Side-chain swaps in a minibinder against glycine cleavage system H protein

The target is glycine cleavage system H protein from Mandibulata: MIRIIKVTNRIWGNVNHAQRLSSNVLRFSISAVKDRYYTDKHEWIDVKDNIGTIGISDYAQDALGDVVYAELPAVGTEIKIKEECGALESVKAASELYSPASGKVIEINSQVETKPALINQSCYENGWLFKLELSSLEEIPNLMNEEQYAEFIKHDHS

The starting minibinder is: MSALEAFAQSFDEEELKDLKTLLLILLIAYRNASPEEQDVIKRAIRIAYYVLKERGLIDDKEIEEKFGIPPNQ

Predicted complex (target, then binder):
């Protein structure tokens, strides 16, 4: 957080001083980048340093039930936004995994491969699925933020 | 070497990581800003993108098209 201020100052030093960005808009946007962003298929992405960590939401893991198998994408795979890239199987259903963003898979959660129940137990923390090195940051602002997703699932019947 | 190229080369690895994060912050800010604020944010986006592109750390055609950034010359 605070480290961004140094780079921000370096960039703004090259922008005309005649106009300063509103501190409220910048402060809001700094906070918003820490939020998880969501697809309408209930995947989330959390972006740090151009790397997106991906998982499924609490709503999705609850609806899916006890996960017994996770098919994760291979490290090195190039994925496009909304592309099917894996699958989760529970005792009652199977669900395709769709990528919330475009990028290259740089890491998978090997603990989820050996203990898929982590997805149910800790979907936002230890139950993450894979990480992408993002190829298109423009895709992130188009996803649902926390508030938009909370409204979305109120009307979702899946 | 131009002044802008020298500026881009002056960033160390940690500053470049922070700059990637700043670019995302600016993209979010742009989407949520008034037209007047968008003009200021757009200039910051173009500079941040230029630095990352010059250092070989980004190649995002959607950003280039949206913000009027010419392809690599």

All structures and binding outcomes here come from computation rather than measurement.

The first mutant makes two swaps, E37V and V40F, in helix 3 of the starting design, which serves as the template (the best design so far). Binder Glu37 grazes target Leu21, Ser22 and Val25, while binder Val40 rests against target Trp12. The pair yields a binder predicted to grip less firmly than the template. The mutant cannot be placed reliably on the target, and the effects of the lost charge and the added ring cannot be separated here.

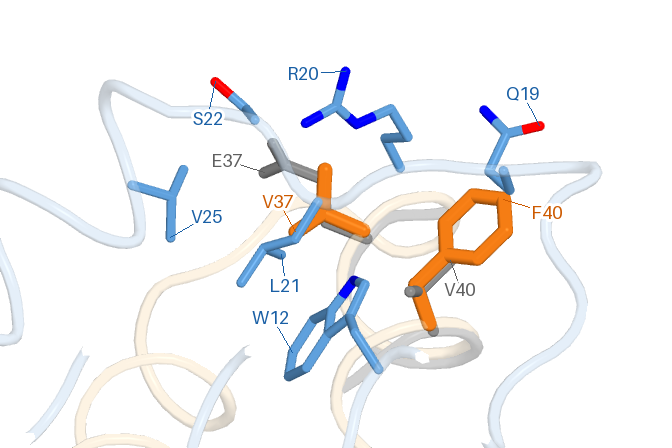
E37V and V40F overlaid on the template's pose near target Trp12, Leu21, Ser22 and Val25, with old side chains gray, new ones orange and target residues blue. Here and below, any dashes link polar atoms that lie close in one sampled model; the text goes by what most predictions agree on, which may be fewer bonds.

K20A and R31L remove two positive charges from helix 2. Binder Lys20 brushes target Asp49, while binder Arg31 lies against target Pro141 and Asn142, hydrogen bonding to the proline's backbone and to the asparagine. The predicted binding outlook is neutral, and the template stays. Ala20 grazes target Asn50 and Leu137, Leu31 keeps only the packing against Pro141, and binder Leu24 also reaches that proline. Nonpolar contact may offset the lost hydrogen bonds.

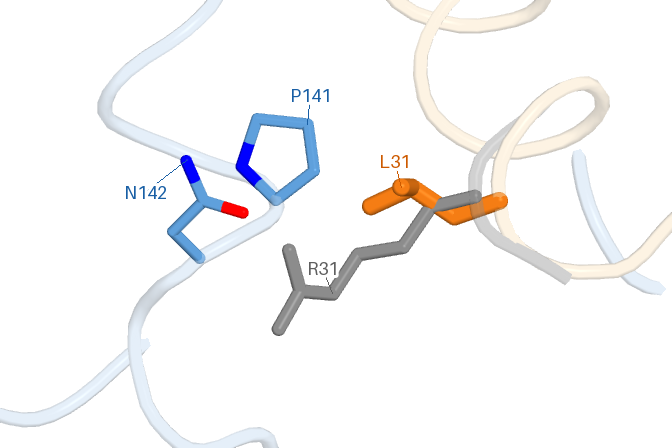
R31L beside target Pro141 and Asn142.

L24W enlarges a helix 2 leucine that sits against target Val33, Val47 and Ile140. If this swap is applied to the template, binding is expected to go down. No dependable complex emerges, so the indole ring may be hard to accommodate in this particular design.

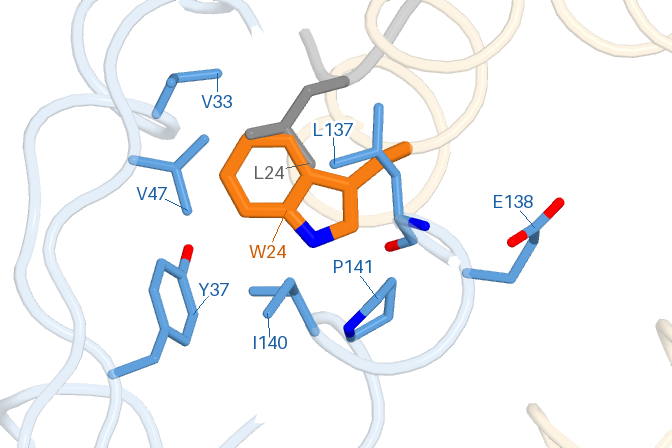
L24W among target Val33, Tyr37, Val47 and Ile140.

A29Q lengthens a helix 2 residue whose backbone hydrogen bonds to target Ser29. The takeaway is that predicted binding deteriorates. The mutant's position is uncertain, but a backbone contact implies a close approach, which may leave little room for glutamine.

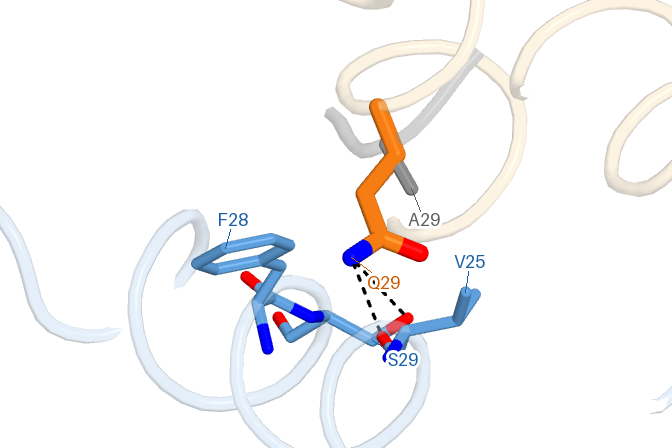
A29Q near target Val25, Phe28 and Ser29.

E37L replaces the binder glutamate that skims target Leu21, Ser22 and Val25. It yields a binder modelled to hold less firmly than the template, with no reliable placement. Both mutants with a nonpolar residue here lose ground, suggesting that this lightly contacting position prefers a polar side chain.

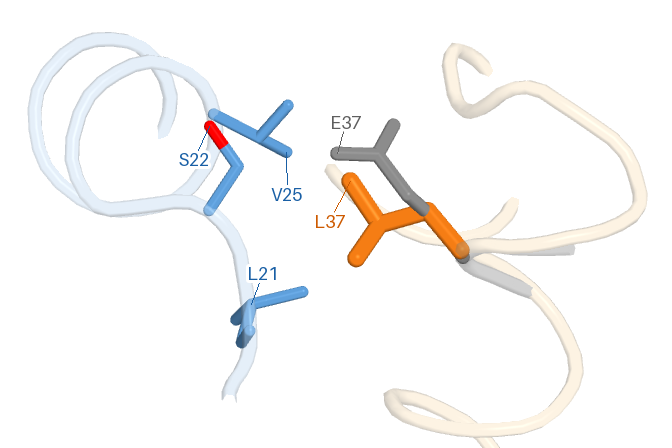
E37L overlaid on the template's pose near target Leu21, Ser22 and Val25.

D60N neutralizes a binder loop aspartate that contacts target Ser136 and hydrogen bonds to the backbone of target Leu137. The computed outlook is neutral, and the swap is not kept. Asn60 hydrogen bonds to target Glu138 instead, while binder Ile63 and Leu24 gain contacts with target Glu138 and Pro141, respectively. Binder Arg31 and Glu62 lose their hydrogen bonds to target Asn142 and Ser136, though Glu62 also escapes the like charge of target Glu139. These changes plausibly cancel.

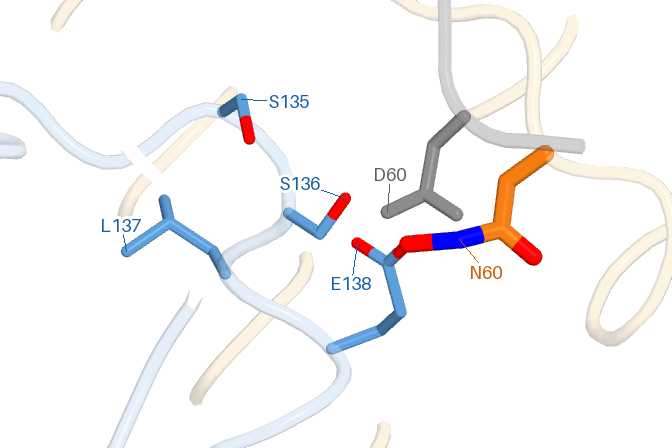
D60N beside target Ser135, Ser136, Leu137 and Glu138.

E62A trims a helix 4 glutamate that hydrogen bonds to target Ser136 and sits near negatively charged target Glu139. With this swap, binding is predicted to stay flat, so the template is unchanged. Ala62 and binder Leu27 both gain contact with target Glu138. Relief from repulsion may roughly pay for the missing hydrogen bond.

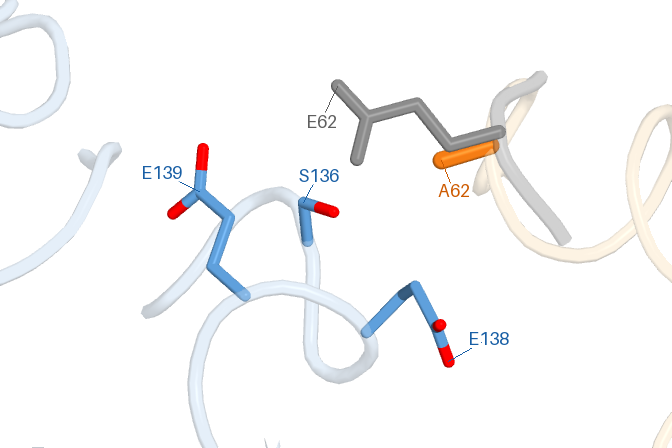
E62A near target Ser136, Glu138 and Glu139.

D18V alters a helix 2 aspartate lying against target Arg3, Ile4 and Val7. The modelled result is that binding deteriorates, and the bound arrangement is unresolved. Valine removes a negative charge beside the arginine and is a modest helix former, either of which could contribute.

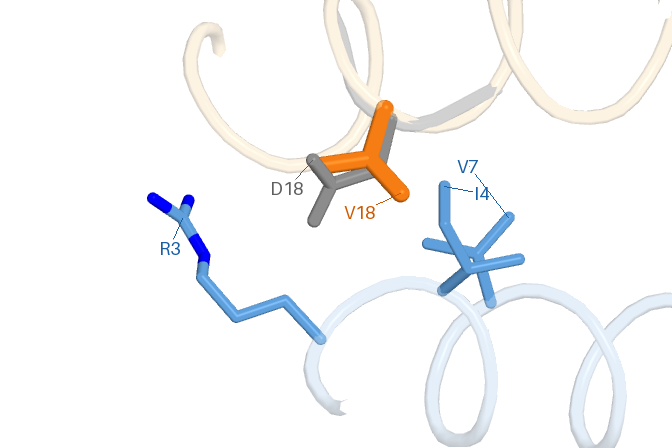
D18V overlaid on the template's pose by target Arg3, Ile4 and Val7.

I25Y puts an aromatic ring where a helix 2 isoleucine meets target Ser29, Ile30 and Val33. The resulting binder is expected to grip less firmly than the template. It has no trustworthy placement, and tyrosine may simply be too long for this spot.

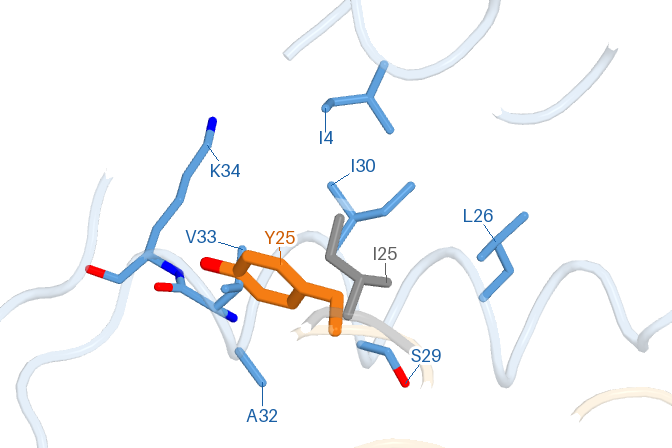
I25Y overlaid on the template's pose near target Ser29, Ile30 and Val33.

E15V replaces a helix 2 glutamate that contacts target Val7 and Arg10 and forms a salt bridge with the latter. The predicted outlook is negative. New contacts cannot be assigned, but valine cannot pair with the arginine's charge, which is a likely cost.

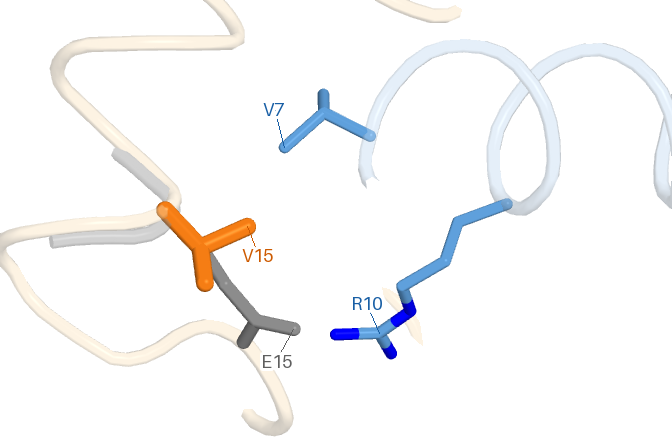
E15V overlaid on the template's pose by target Val7 and Arg10.

D60M puts a flexible nonpolar side chain in place of the loop aspartate that touches target Ser136 and hydrogen bonds to the Leu137 backbone. If it is applied, predicted binding goes up, and this mutant becomes the template. Met60 gives up the hydrogen bond and lies along target Ser135, Ser136 and Leu137. Binder Ile25, Leu27 and Val40 gain contacts with target Ile4, Glu138 and Arg20, respectively, while binder Asp18 and Lys66 lose their packing against target Ile4 and Glu138. Since asparagine brings no gain, broader packing is a likelier explanation than charge removal alone.

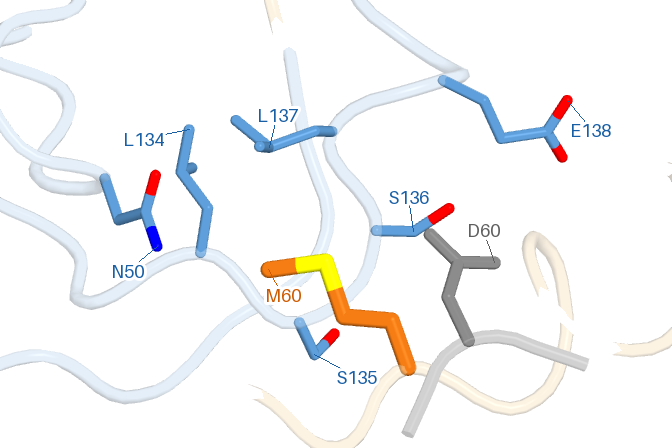
D60M alongside target Ser135, Ser136 and Leu137.

I28H changes a helix 2 isoleucine nestled among target Ser29, Ala32, Val33 and Pro141. The takeaway is that computed binding deteriorates sharply. No credible complex results, perhaps because a polar imidazole is poorly satisfied in this largely nonpolar patch.

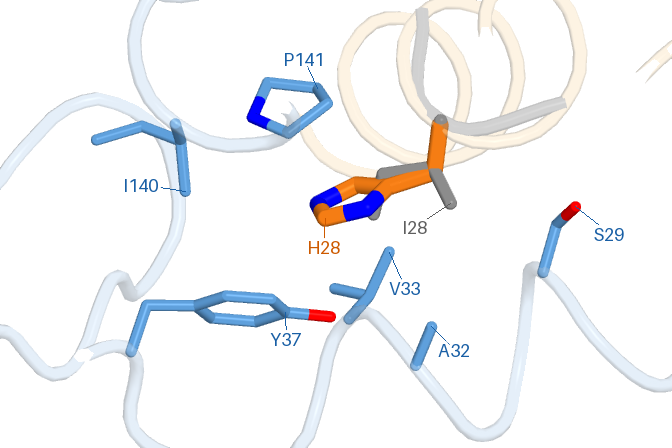
I28H among target Ser29, Ala32, Val33 and Pro141.

I47L moves the branch point of a helix 3 side chain that touches target Ile11 and Asn14. It yields a binder predicted to grip more firmly, and the swap joins D60M in the template. Leu47 keeps both contacts and adds target Val15, although binder Glu15 and Val40 lose their packing against target Arg10 and Arg20, respectively. The two side chains are the same size, so a better-fitting shape is the probable benefit.

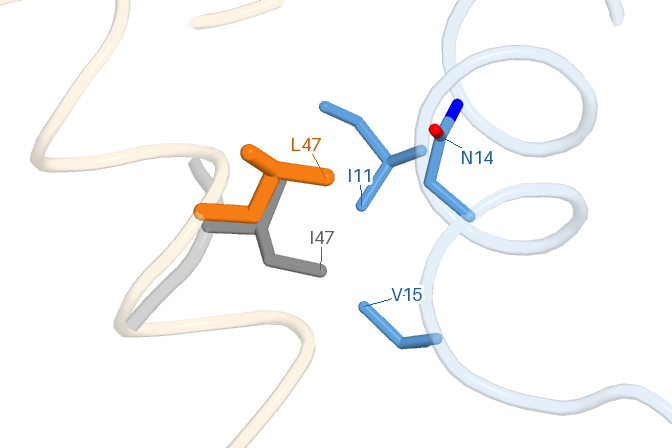
I47L beside target Ile11, Asn14 and Val15.

L24W and V40Q come together in the next mutant. Binder Leu24 contacts target Val33, Val47 and Ile140, and binder Val40 contacts target Trp12 and Asn16. The computed binding outlook is positive, and both swaps enter the template. Trp24 hydrogen bonds to the backbone of target Ala32 and fits against target Ala32, Tyr37, Val47, Leu137, Ile140 and Pro141. Gln40 stays against target Trp12, makes a backbone hydrogen bond with target Asn16 and hydrogen bonds to target Gln19. Binder Ile25, Ile28 and Ala29 gain contacts, while binder Phe7 and Lys20 lose some.

A fuller pocket and added polar bonds could both help, but neither swap can take sole credit. L24W alone lowers predicted binding in the starting design, so its fit may depend on Gln40, Met60 or Leu47.

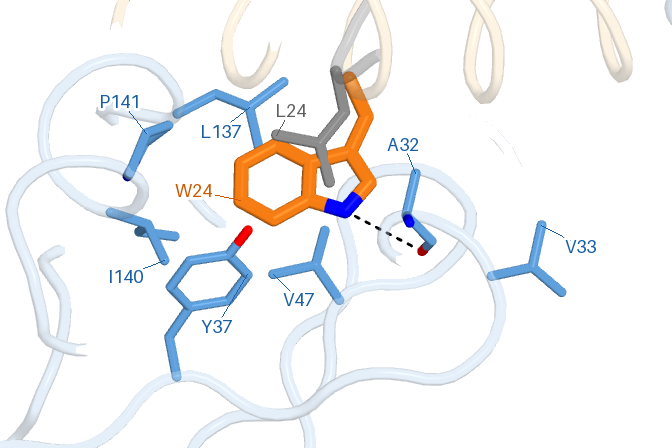
L24W among target Ala32, Tyr37, Val47, Leu137, Ile140 and Pro141.

R31H shortens the binder arginine that rests on target Pro141 and hydrogen bonds to target Asn142. With this swap, binding is expected to fall steeply, and the mutant cannot be positioned reliably. Leucine is tolerated here alongside K20A in the starting design, so histidine's rigid polar ring may matter more than the lost charge.

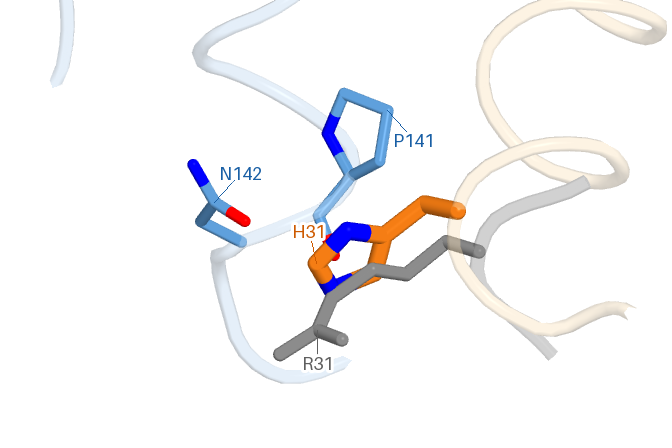
R31H beside target Pro141 and Asn142.

L23F enlarges a helix 2 leucine that leans on target Leu137. The prediction is that binding deteriorates greatly. There is no dependable structure to explain this, though the flat ring may fit badly where leucine sits comfortably.

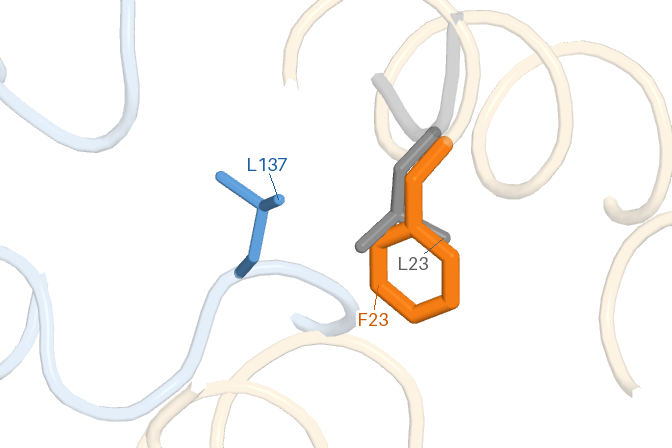
L23F overlaid on the template's pose beside target Leu137.

D18Y replaces the binder aspartate that now forms a salt bridge with target Arg3 and touches target Ile4 and Val7. It yields a binder modelled to grip far less firmly, with its placement unresolved. Valine and tyrosine differ in shape yet both fare poorly, which points to a need for a small acidic residue.

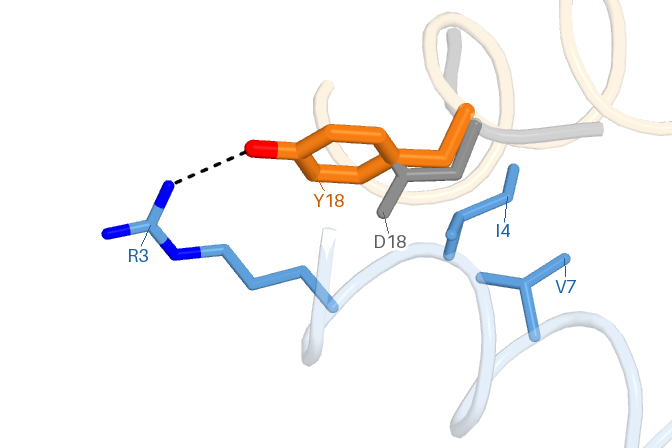
D18Y near target Arg3, Ile4 and Val7.

E14Q and T21H both alter helix 2, where binder Glu14 has no lasting target contact and binder Thr21 touches target Ile4. The predicted outlook is strongly negative, and no reliable complex emerges. Crowding of Ile4 by histidine is plausible, but so is a cost from the lost negative charge, and neither swap is tested alone.

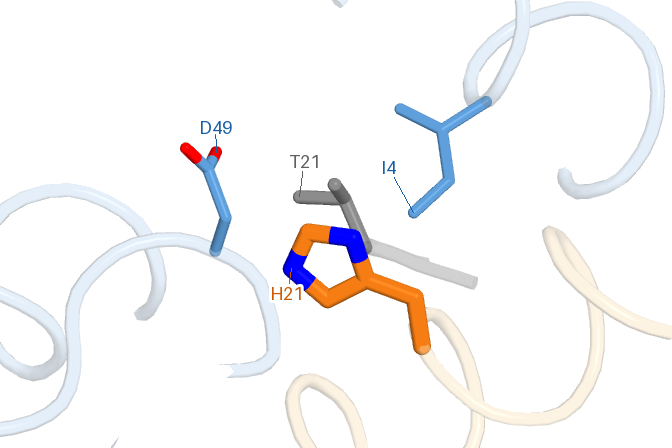
T21H near target Ile4 and Asp49.

F11W expands a binder loop phenylalanine lying against target Val7 and Arg10. If it is applied, computed binding goes down sharply. Trp11 keeps those contacts and adds target Ile11, while binder Phe7 and Asp18 gain packing against target Arg10 and Arg3. However, binder Glu15 loses its salt bridge to target Lys6, and binder Asp18 and Ile25 lose contact with target Ile4 and Ala32. The larger ring may shift its neighbours, although the contacts do not fully explain so large a drop.

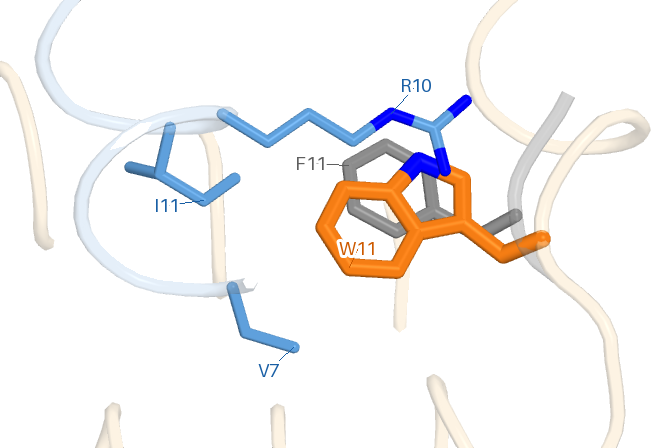
F11W beside target Val7, Arg10 and Ile11.

The best design carries L24W, V40Q, I47L and D60M, has a confidently modelled interface, and is predicted to bind far better than the start: MSALEAFAQSFDEEELKDLKTLLWILLIAYRNASPEEQDQIKRAIRLAYYVLKERGLIDMKEIEEKFGIPPNQ

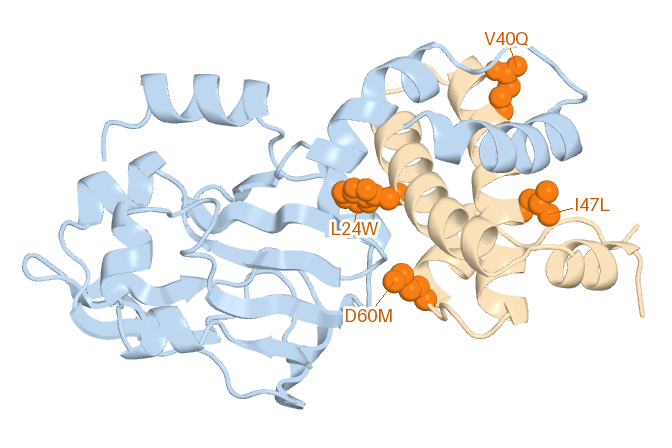
The final complex, with the target pale blue, the binder pale orange and the side chains of L24W, V40Q, I47L and D60M as orange spheres.

The predictions favor a binder whose helix 2 carries a closely fitted nonpolar face. Binder Trp24, in the company of the other retained swaps, fills the site lined by target Tyr37, Val47 and Ile140. Around it, binder Leu23, Ile25 and Ile28 are best left aliphatic and Ala29 small. Toward the target's basic first helix, the models favor acidic binder residues, with Glu15 facing target Lys6 and Arg10 and Asp18 facing target Arg3.

On the binder's flanks, they favor methionine at position 60 along target Leu134 to Leu137, leucine at 47 against target Ile11, Asn14 and Val15, and polar residues at 37 and, together with Trp24, at 40. In the best design, binder Glu37 hydrogen bonds to target Ser22, Ser23 and Asn24. The binder changes to avoid are nonpolar swaps at 15, 18 and 37, aromatic rings at 18, 23 and 25, histidine at 28 or 31, glutamine at 29, tryptophan at 11, and the pairing of E14Q with T21H.